Scientist: The target is a DUF6894 domain-containing protein from an unclassified Bosea, possibly just one domain of it.

Target: MPNYKITTESDHGRDDSDERIKFPDAKAAADDAQIALTEMARDRMPNGERARFGVEIEDEKGKRIYRASLDFKAEAGEEVERDAKARKQKKRESS

Starting minibinder: EPEEVRQLFRLKWRGVFARRRARKALAEGPSSDPDSPLSPARLRRDLERFRRDFRRIVRDPEARREVDREVGEILERLARIEARAAQ

Predicted complex (target, then binder):
Amino acid sequence: MPNYKITTESDHGRDDSDERIKFPDAKAAADDAQIALTEMARDRMPNGERARFGVEIEDEKGKRIYRASLDFKAEAGEEVERDAKARKQKKRESS
Amino acid sequence: EPEEVRQLFRLKWRGVFARRRARKALAEGPSSDPDSPLSPARLRRDLERFRRDFRRIVRDPEARREVDREVGEILERLARIEARAAQ
Repeated sequence: MPNYKITTESDHGRDDSDERIKFPDAKAAADDAQIALTEMARDRMPNGERARFGVEIEDEKGKRIYRASLDFKAEAGEEVERDAKARKQKKRESS
Repeated sequence: EPEEVRQLFRLKWRGVFARRRARKALAEGPSSDPDSPLSPARLRRDLERFRRDFRRIVRDPEARREVDREVGEILERLARIEARAAQ
């Protein structure tokens, strides 16, 4: 079975590891990394903030054959708070 | 980035990969290639390493007990599948 290198990345670090991992083919390696990527993001949610995750795969020749990323961004607290204050302000002025 | 936070995310990635691969092997059968990440030996090594590193890095006793329980259940299921295949 061919060897592949899976590199992972988040807002808090890149793992340039290291060991090569055997998979039957490139699709199997990509599927493994893709599912791990989505599960990593799921474990961070809901968080109400930004989260970025990435995976990258190299084959035995060092060719980058797969890259995927998830970039979550939410604009919660500040917009919600501003809207709530605006509604309170209008209510006071109308009375 | 503090090294502690970096270590925590590296741990989280290892946990995700270990549990995901174990789940796949439980559903579809483990690999007979001992070098495959889906072989019983590699799955067990990765799960045990994750449990050990989790205890070293995460100090919350409740979180430690939950990971110990979760990993233990997965390892037990893998051992049963491996035992059947050996017969």

Where is the site?

Colleague: It spans a target helix, bearing Ala36, Leu37 and Met40 among charged residues, and the neighbouring strands and loops. The binder mainly uses its first helix. Every structure and binding outcome here is computed, not measured.

Scientist: As a first step, would p.Phe17Met/p.Arg23Gln/p.Arg42Lys in the binder tighten or loosen its grip?

Colleague: Loosen it greatly, the predictions say, with no reliable pose. Binder Phe17 packs against target Ile6, Thr8, Asp32, Ala33 and Ala36, while both arginines only graze the target. Losing the ring may matter, but the mutations aren't separated.

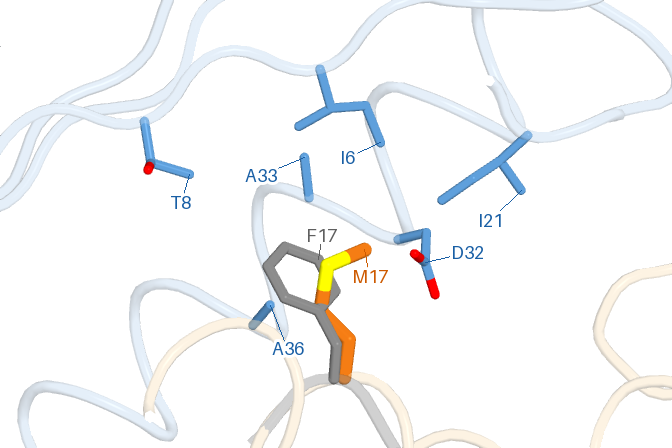
Close-up of p.Phe17Met by target Ile6, Thr8 and Ala36, with the old side chain gray, the new orange and target residues blue. Here and below, any dashes link polar atoms that lie close in one sampled model; only those that persist from model to model count as bonds in the text.

Scientist: How does p.Phe9Arg/p.Trp13Arg/p.Phe17Ile/p.Ser36Asn affect recognition?

Colleague: Predicted recognition suffers, and the pose changes. Binder Phe9 and Trp13 originally cover target Met40 and Phe53. As arginines, the first moves to target Phe23 and Pro24, and the second pairs with target Asp32 and Glu39. Binder Ile17 makes scant contact and Asn36 meets target His12. Salt bridges apparently don't repay the lost aromatic packing.

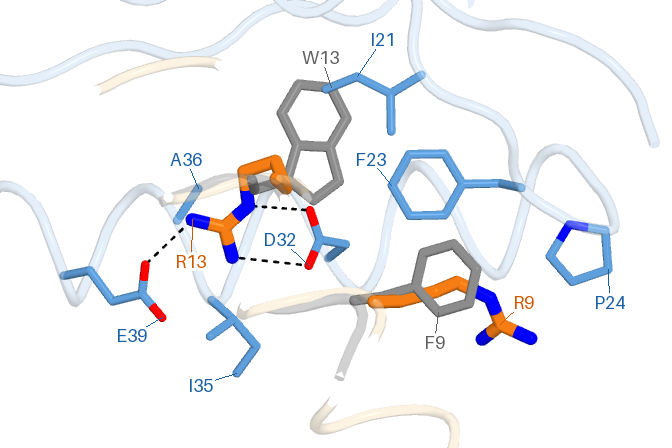
p.Trp13Arg/p.Phe9Arg near target Phe23, Asp32 and Glu39, with the old binder laid onto the new pose.

Scientist: After p.Arg6Tyr/p.Phe9Met/p.Arg23His, does binding go down?

Colleague: Yes, steeply in the prediction, leaving no trustworthy placement. The arginines contribute little contact, whereas binder Phe9 rests on target His12, Met40 and Phe53. Flexible methionine may fill that space less well.

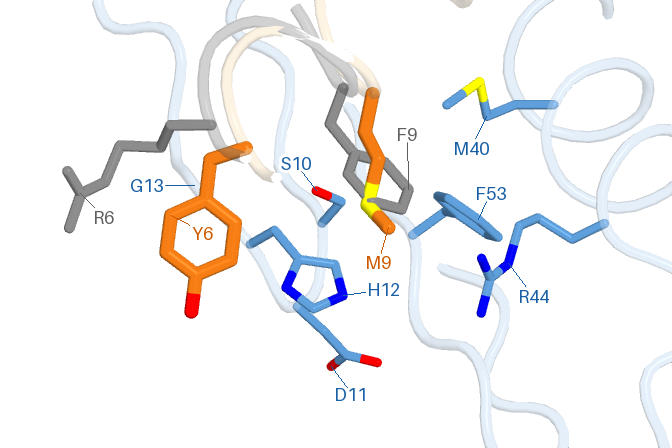
p.Phe9Met/p.Arg6Tyr overlaid on the earlier pose, near target His12, Met40 and Phe53.

Scientist: Would p.Trp13Phe/p.Val16Trp/p.Ser36Val help or hurt?

Colleague: Hurt badly, with no convincing complex predicted. Binder Trp13 reaches target Thr8, Leu37, Met40, Phe53 and Val55, and binder Val16 sits against target Ala36 and Met40. Shrinking one and enlarging the other plausibly spoils the fit. Binder Ser36 is peripheral.

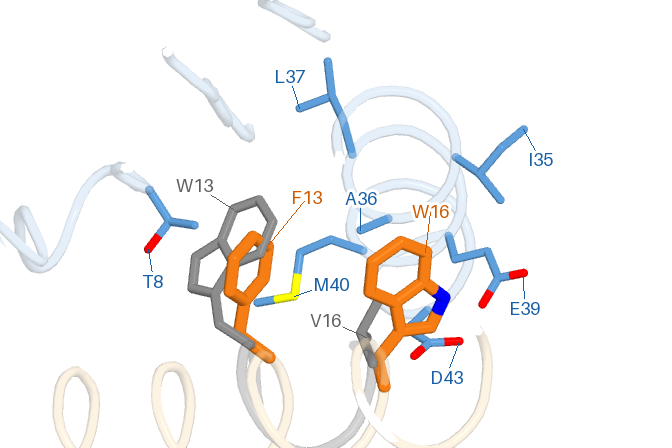
p.Trp13Phe/p.Val16Trp overlaid on the earlier pose, near target Thr8, Ala36 and Met40.

Scientist: Is the grip tighter or looser with p.Val5Ala/p.Phe9Leu/p.Arg10Gln/p.Arg23Lys?

Colleague: Much looser, as modelled, and the binder's position becomes uncertain. Its Val5 and Phe9 both lean on target His12, so trimming them may uncover that residue. The two arginines only brush the target.

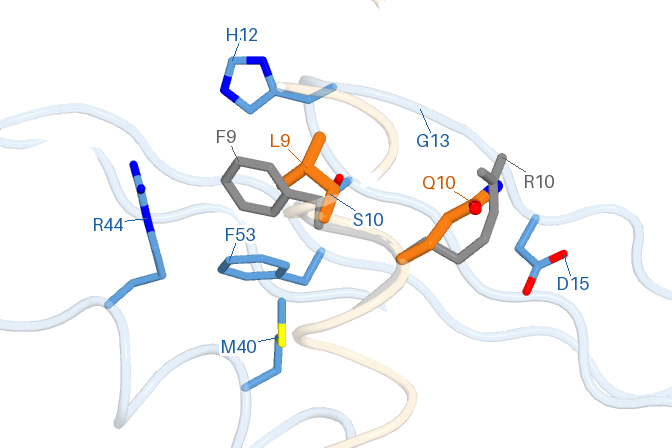
p.Phe9Leu/p.Arg10Gln overlaid on the earlier pose, near target His12, Asp15 and Phe53.

Scientist: What happens to recognition with p.Glu1Tyr/p.Phe17Asn/p.Arg21Ile/p.Arg42Lys?

Colleague: It is expected to suffer severely; no dependable pose emerges. Polar asparagine seems ill suited to the largely nonpolar patch under binder Phe17, and isoleucine cannot keep binder Arg21's salt bridge to target Asp32. The other positions hardly engage.

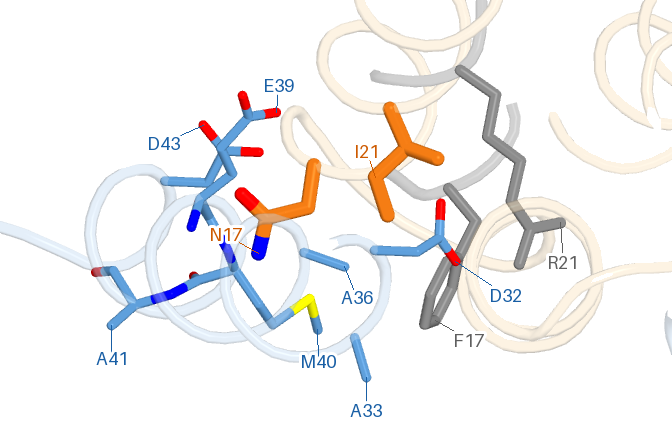
p.Phe17Asn/p.Arg21Ile overlaid on the earlier pose, near target Asp32, Ala33 and Ala36.

Scientist: Does binding drop after p.Glu1Asp/p.Arg21Leu/p.Ser36Arg?

Colleague: Yes, the predicted drop is large, without a settled pose. Of these binder residues, only Arg21 has a firm contact, with target Asp32. Removing its charge is a plausible cause, though not an isolated one.

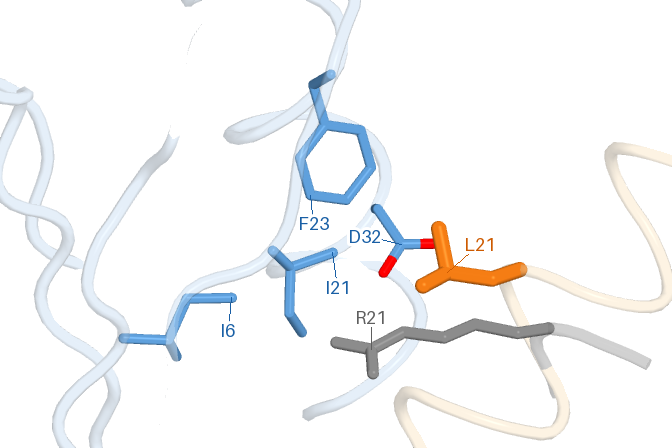
p.Arg21Leu near target Ile21, Phe23 and Asp32.

Scientist: Does p.Glu1Asp/p.Asp33Asn/p.Asp35Glu/p.Arg45Thr help or hurt the interaction?

Colleague: It hurts the predicted interaction greatly, and docking becomes unreliable. In the binder's loop, Asp33 touches target Met1 and Asp35 pairs with target Lys22; in its second helix, Arg45 pairs with target Glu19. Threonine forfeits that pairing, and even charge-preserving glutamate changes the reach, so these outer contacts may matter.

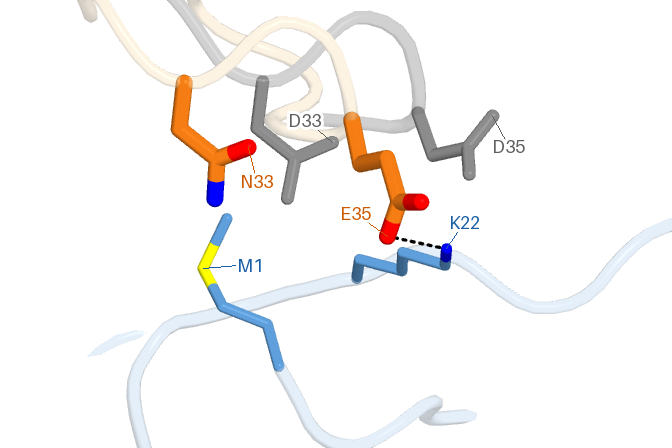
p.Asp35Glu/p.Asp33Asn near target Met1 and Lys22.

Scientist: Would p.Leu8Val/p.Val16Phe/p.Val67Ala/p.Glu70Leu tighten or loosen the hold?

Colleague: Loosen it sharply, by prediction, with no credible pose. Only binder Val16 steadily contacts the target, at Ala36 and Met40, where a ring may be too bulky. The others could affect the binder's own fold.

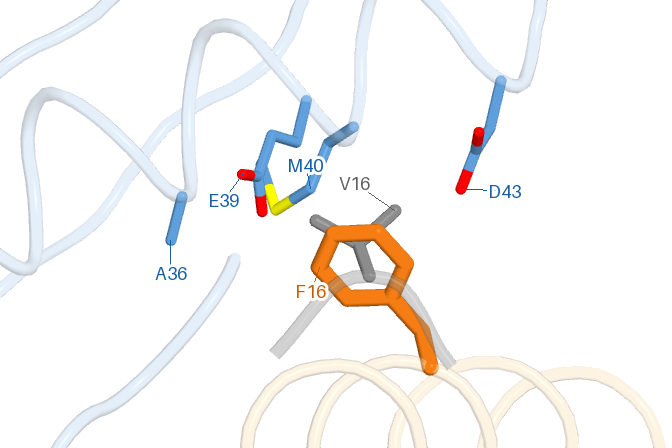
p.Val16Phe near target Ala36, Glu39 and Met40.

Scientist: How is recognition with p.Lys12Leu/p.Lys24Tyr/p.Leu38Gln?

Colleague: Predicted recognition improves greatly, making this the parent sequence. Binder Leu12 keeps lysine's packing on target Met40 without putting a positive charge beside target Arg44. Two previously idle binder positions join in: Tyr24 packs on target Phe23, and Gln38 lies against target Ile21 and Lys22, hydrogen bonding to the latter's backbone. Some packing on target Asp32 and Met1 is lost. Any of the three mutations could contribute to the gain.

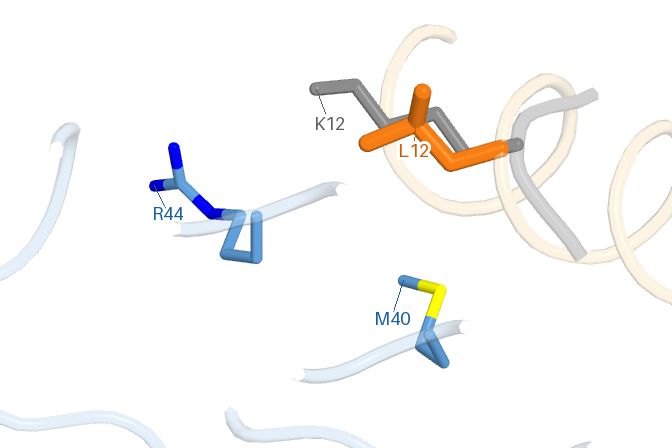
p.Lys12Leu near target Met40 and Arg44.

Scientist: From that parent sequence, does p.Phe17Trp/p.Tyr24Lys/p.Arg42Phe lower binding?

Colleague: Yes, by a wide computed margin. Binder Trp17 and Lys24 keep their predecessors' partners, but Phe42 loses a salt bridge that arginine makes to target Glu19 in the parent sequence. Binder Gln38 also loses its backbone hydrogen bond, suggesting that this flank loosens.

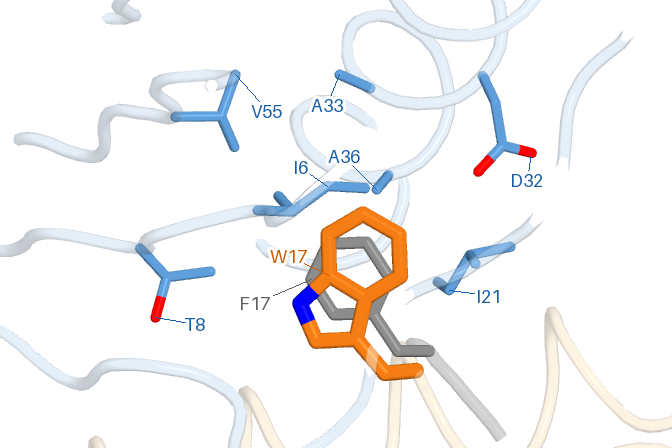
p.Phe17Trp near target Ile6, Thr8 and Ala36.

Scientist: Help or harm from p.Val16Tyr/p.Gln38Glu/p.Arg45Asn?

Colleague: Considerable harm is predicted, with no clear placement. Tyrosine at binder position 16 may crowd target Ala36, Glu39 and Met40. Glutamate at binder position 38 lacks the amide that can donate a hydrogen bond to target Lys22's backbone. Binder Arg45 only skims target Glu19 by now.

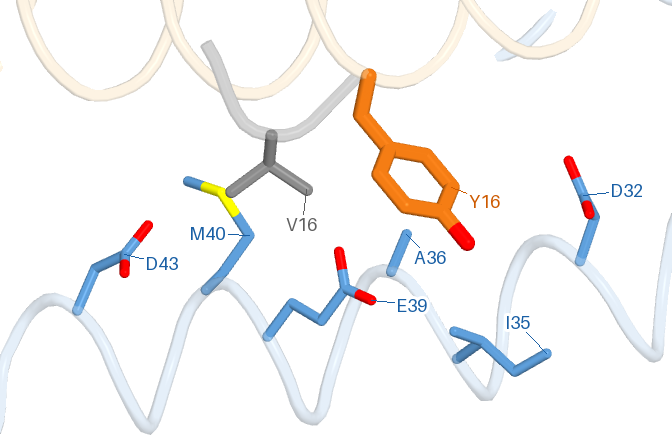
p.Val16Tyr near target Ala36, Glu39 and Met40.

Scientist: Which way does the grip go with p.Phe9Met/p.Leu12Tyr/p.Phe17Ile?

Colleague: Far looser in the model, which finds no reliable arrangement. The binder gives up rings against target His12 and Phe53 and against target Ile6 and Thr8, while adding bulk beside target Met40. Any of these could disturb the packing.

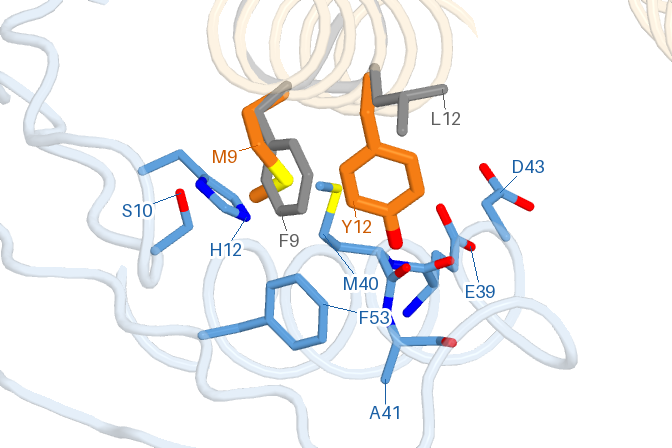
p.Phe9Met/p.Leu12Tyr overlaid on the earlier pose, near target His12, Met40 and Phe53.

Scientist: What does p.Val5Ile/p.Arg6Met/p.Tyr24His/p.Glu70Met do to recognition?

Colleague: Computed recognition suffers heavily, and the pose is uncertain. Binder Val5 packs on target His12 and binder Tyr24 on target Phe23; the other two make glancing contacts. Histidine offers less nonpolar surface than tyrosine, but the contacts don't really explain so large a loss.

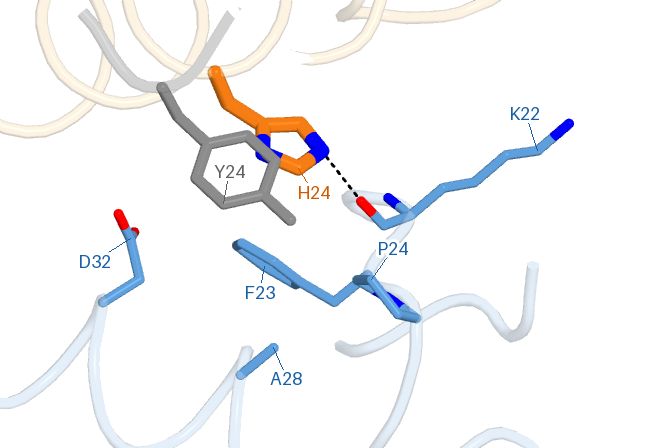
p.Tyr24His near target Lys22, Phe23 and Pro24.

Scientist: Is binding lower after p.Phe9Trp/p.Leu12His/p.Phe17Glu/p.Arg20Ala?

Colleague: Yes, far lower by prediction, with no convincing pose. Binder Arg20 pairs with target Asp32 and lies along target Ile35, Ala36 and Glu39, which alanine cannot match. Binder Glu17 brings charge to a packing site, while Trp9 and His12 alter the cover over target Met40.

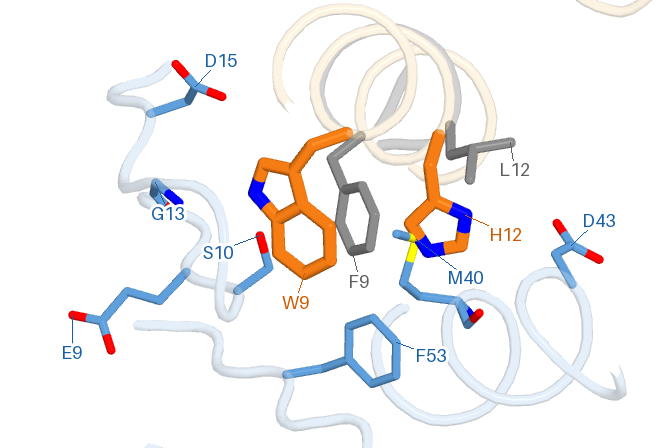
p.Phe9Trp/p.Leu12His overlaid on the earlier pose, near target Ser10, Met40 and Phe53.

Scientist: Would p.Leu12Tyr/p.Trp13Thr/p.Val16Leu help or hinder?

Colleague: Hinder greatly, with no dependable complex predicted. All three binder positions touch target Met40. Threonine probably leaves a hollow where tryptophan spans the target's helix and strands, and larger neighbours need not fill it.

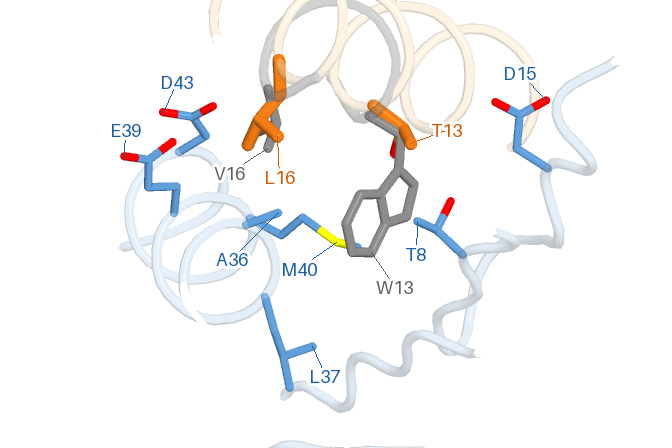
p.Trp13Thr/p.Val16Leu near target Thr8, Leu37 and Met40.

Scientist: Does p.Val5Arg/p.Phe9Met/p.Leu12Lys tighten or loosen things?

Colleague: The modelled grip loosens a great deal. Binder Arg5 still touches target His12, and binder Lys12 target Met40, but binder Met9 loses phenylalanine's contacts with target Met40 and Arg44. Thinner packing and restored positive charge may outweigh a new salt bridge from binder Arg23 to target Glu39.

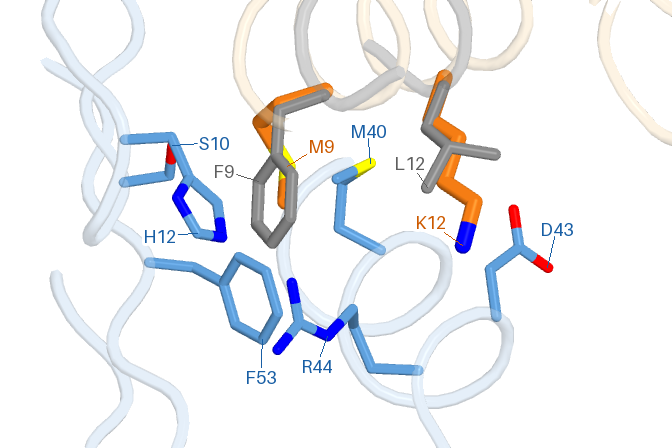
p.Phe9Met/p.Leu12Lys near target His12, Met40 and Arg44.

Scientist: And recognition with p.Arg6Tyr/p.Phe9Glu/p.Phe17Met/p.Arg23Lys?

Colleague: It improves in the prediction, and these mutations are kept. Binder Glu9 trades packing on target Met40 and Phe53 for hydrogen bonds to target Ser10 and His12 and a salt bridge to target Arg44. Binder Tyr6 packs on target His12 and Gly13, where arginine hardly reached. Binder Met17 retains target Ile6 and Thr8 but loses Ala36, and binder Lys23 pairs with target Glu39. Binder Trp13 lets go of target Phe53 but gains a hydrogen bond to target Glu9's backbone.

Apart from p.Phe9Glu, each mutation also appears in a losing step, so context seems important, and none earns sole credit.

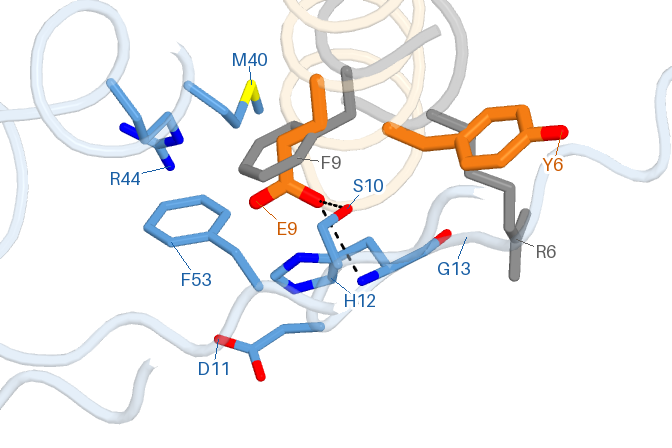
p.Phe9Glu/p.Arg6Tyr near target Ser10, His12 and Arg44.

Scientist: Which design is best overall?

Colleague: That one, combining p.Lys12Leu/p.Lys24Tyr/p.Leu38Gln with p.Arg6Tyr/p.Phe9Glu/p.Phe17Met/p.Arg23Lys. It is predicted to bind far better than the start, with a confidently modelled interface.

Final sequence: EPEEVYQLERLLWRGVMARRRAKYALAEGPSSDPDSPQSPARLRRDLERFRRDFRRIVRDPEARREVDREVGEILERLARIEARAAQ

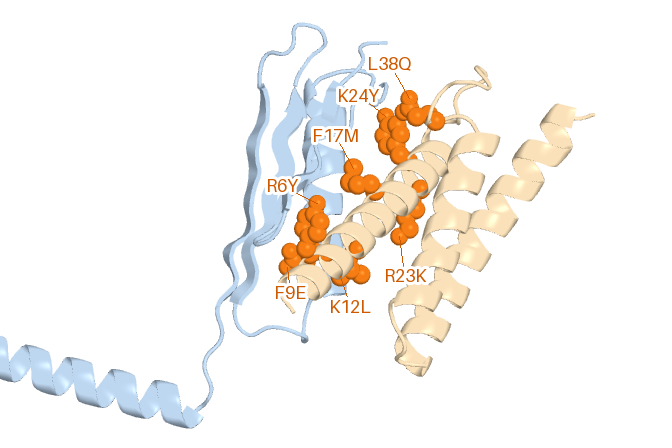
The whole final complex, target pale blue and binder pale orange, with side chains that differ from the start as orange spheres.

Scientist: So what does this target want from a binder?

Colleague: The predictions favor a nonpolar centre on the binder's first helix: Trp13 between the target's helix and strands, Leu12 and compact Val16 over target Met40, and methionine or phenylalanine at 17 against target Ile6 and Thr8.

Around it, they favor matched partners. Binder Glu9 suits target Ser10, His12 and Arg44, with binder Val5 and Tyr6 packing alongside. Binder Arg20 and Lys23 meet the acidic target helix, and binder Arg21 and Arg42 pair with target Glu19. Binder Tyr24 covers target Phe23, and binder Gln38 bonds to the target's loop backbone.

With the caution that mutations always come in groups, the predictions argue against replacing binder Trp13, enlarging Val16, making position 17 polar, placing positive charge near target Arg44, or removing the binder's arginines that face target acids.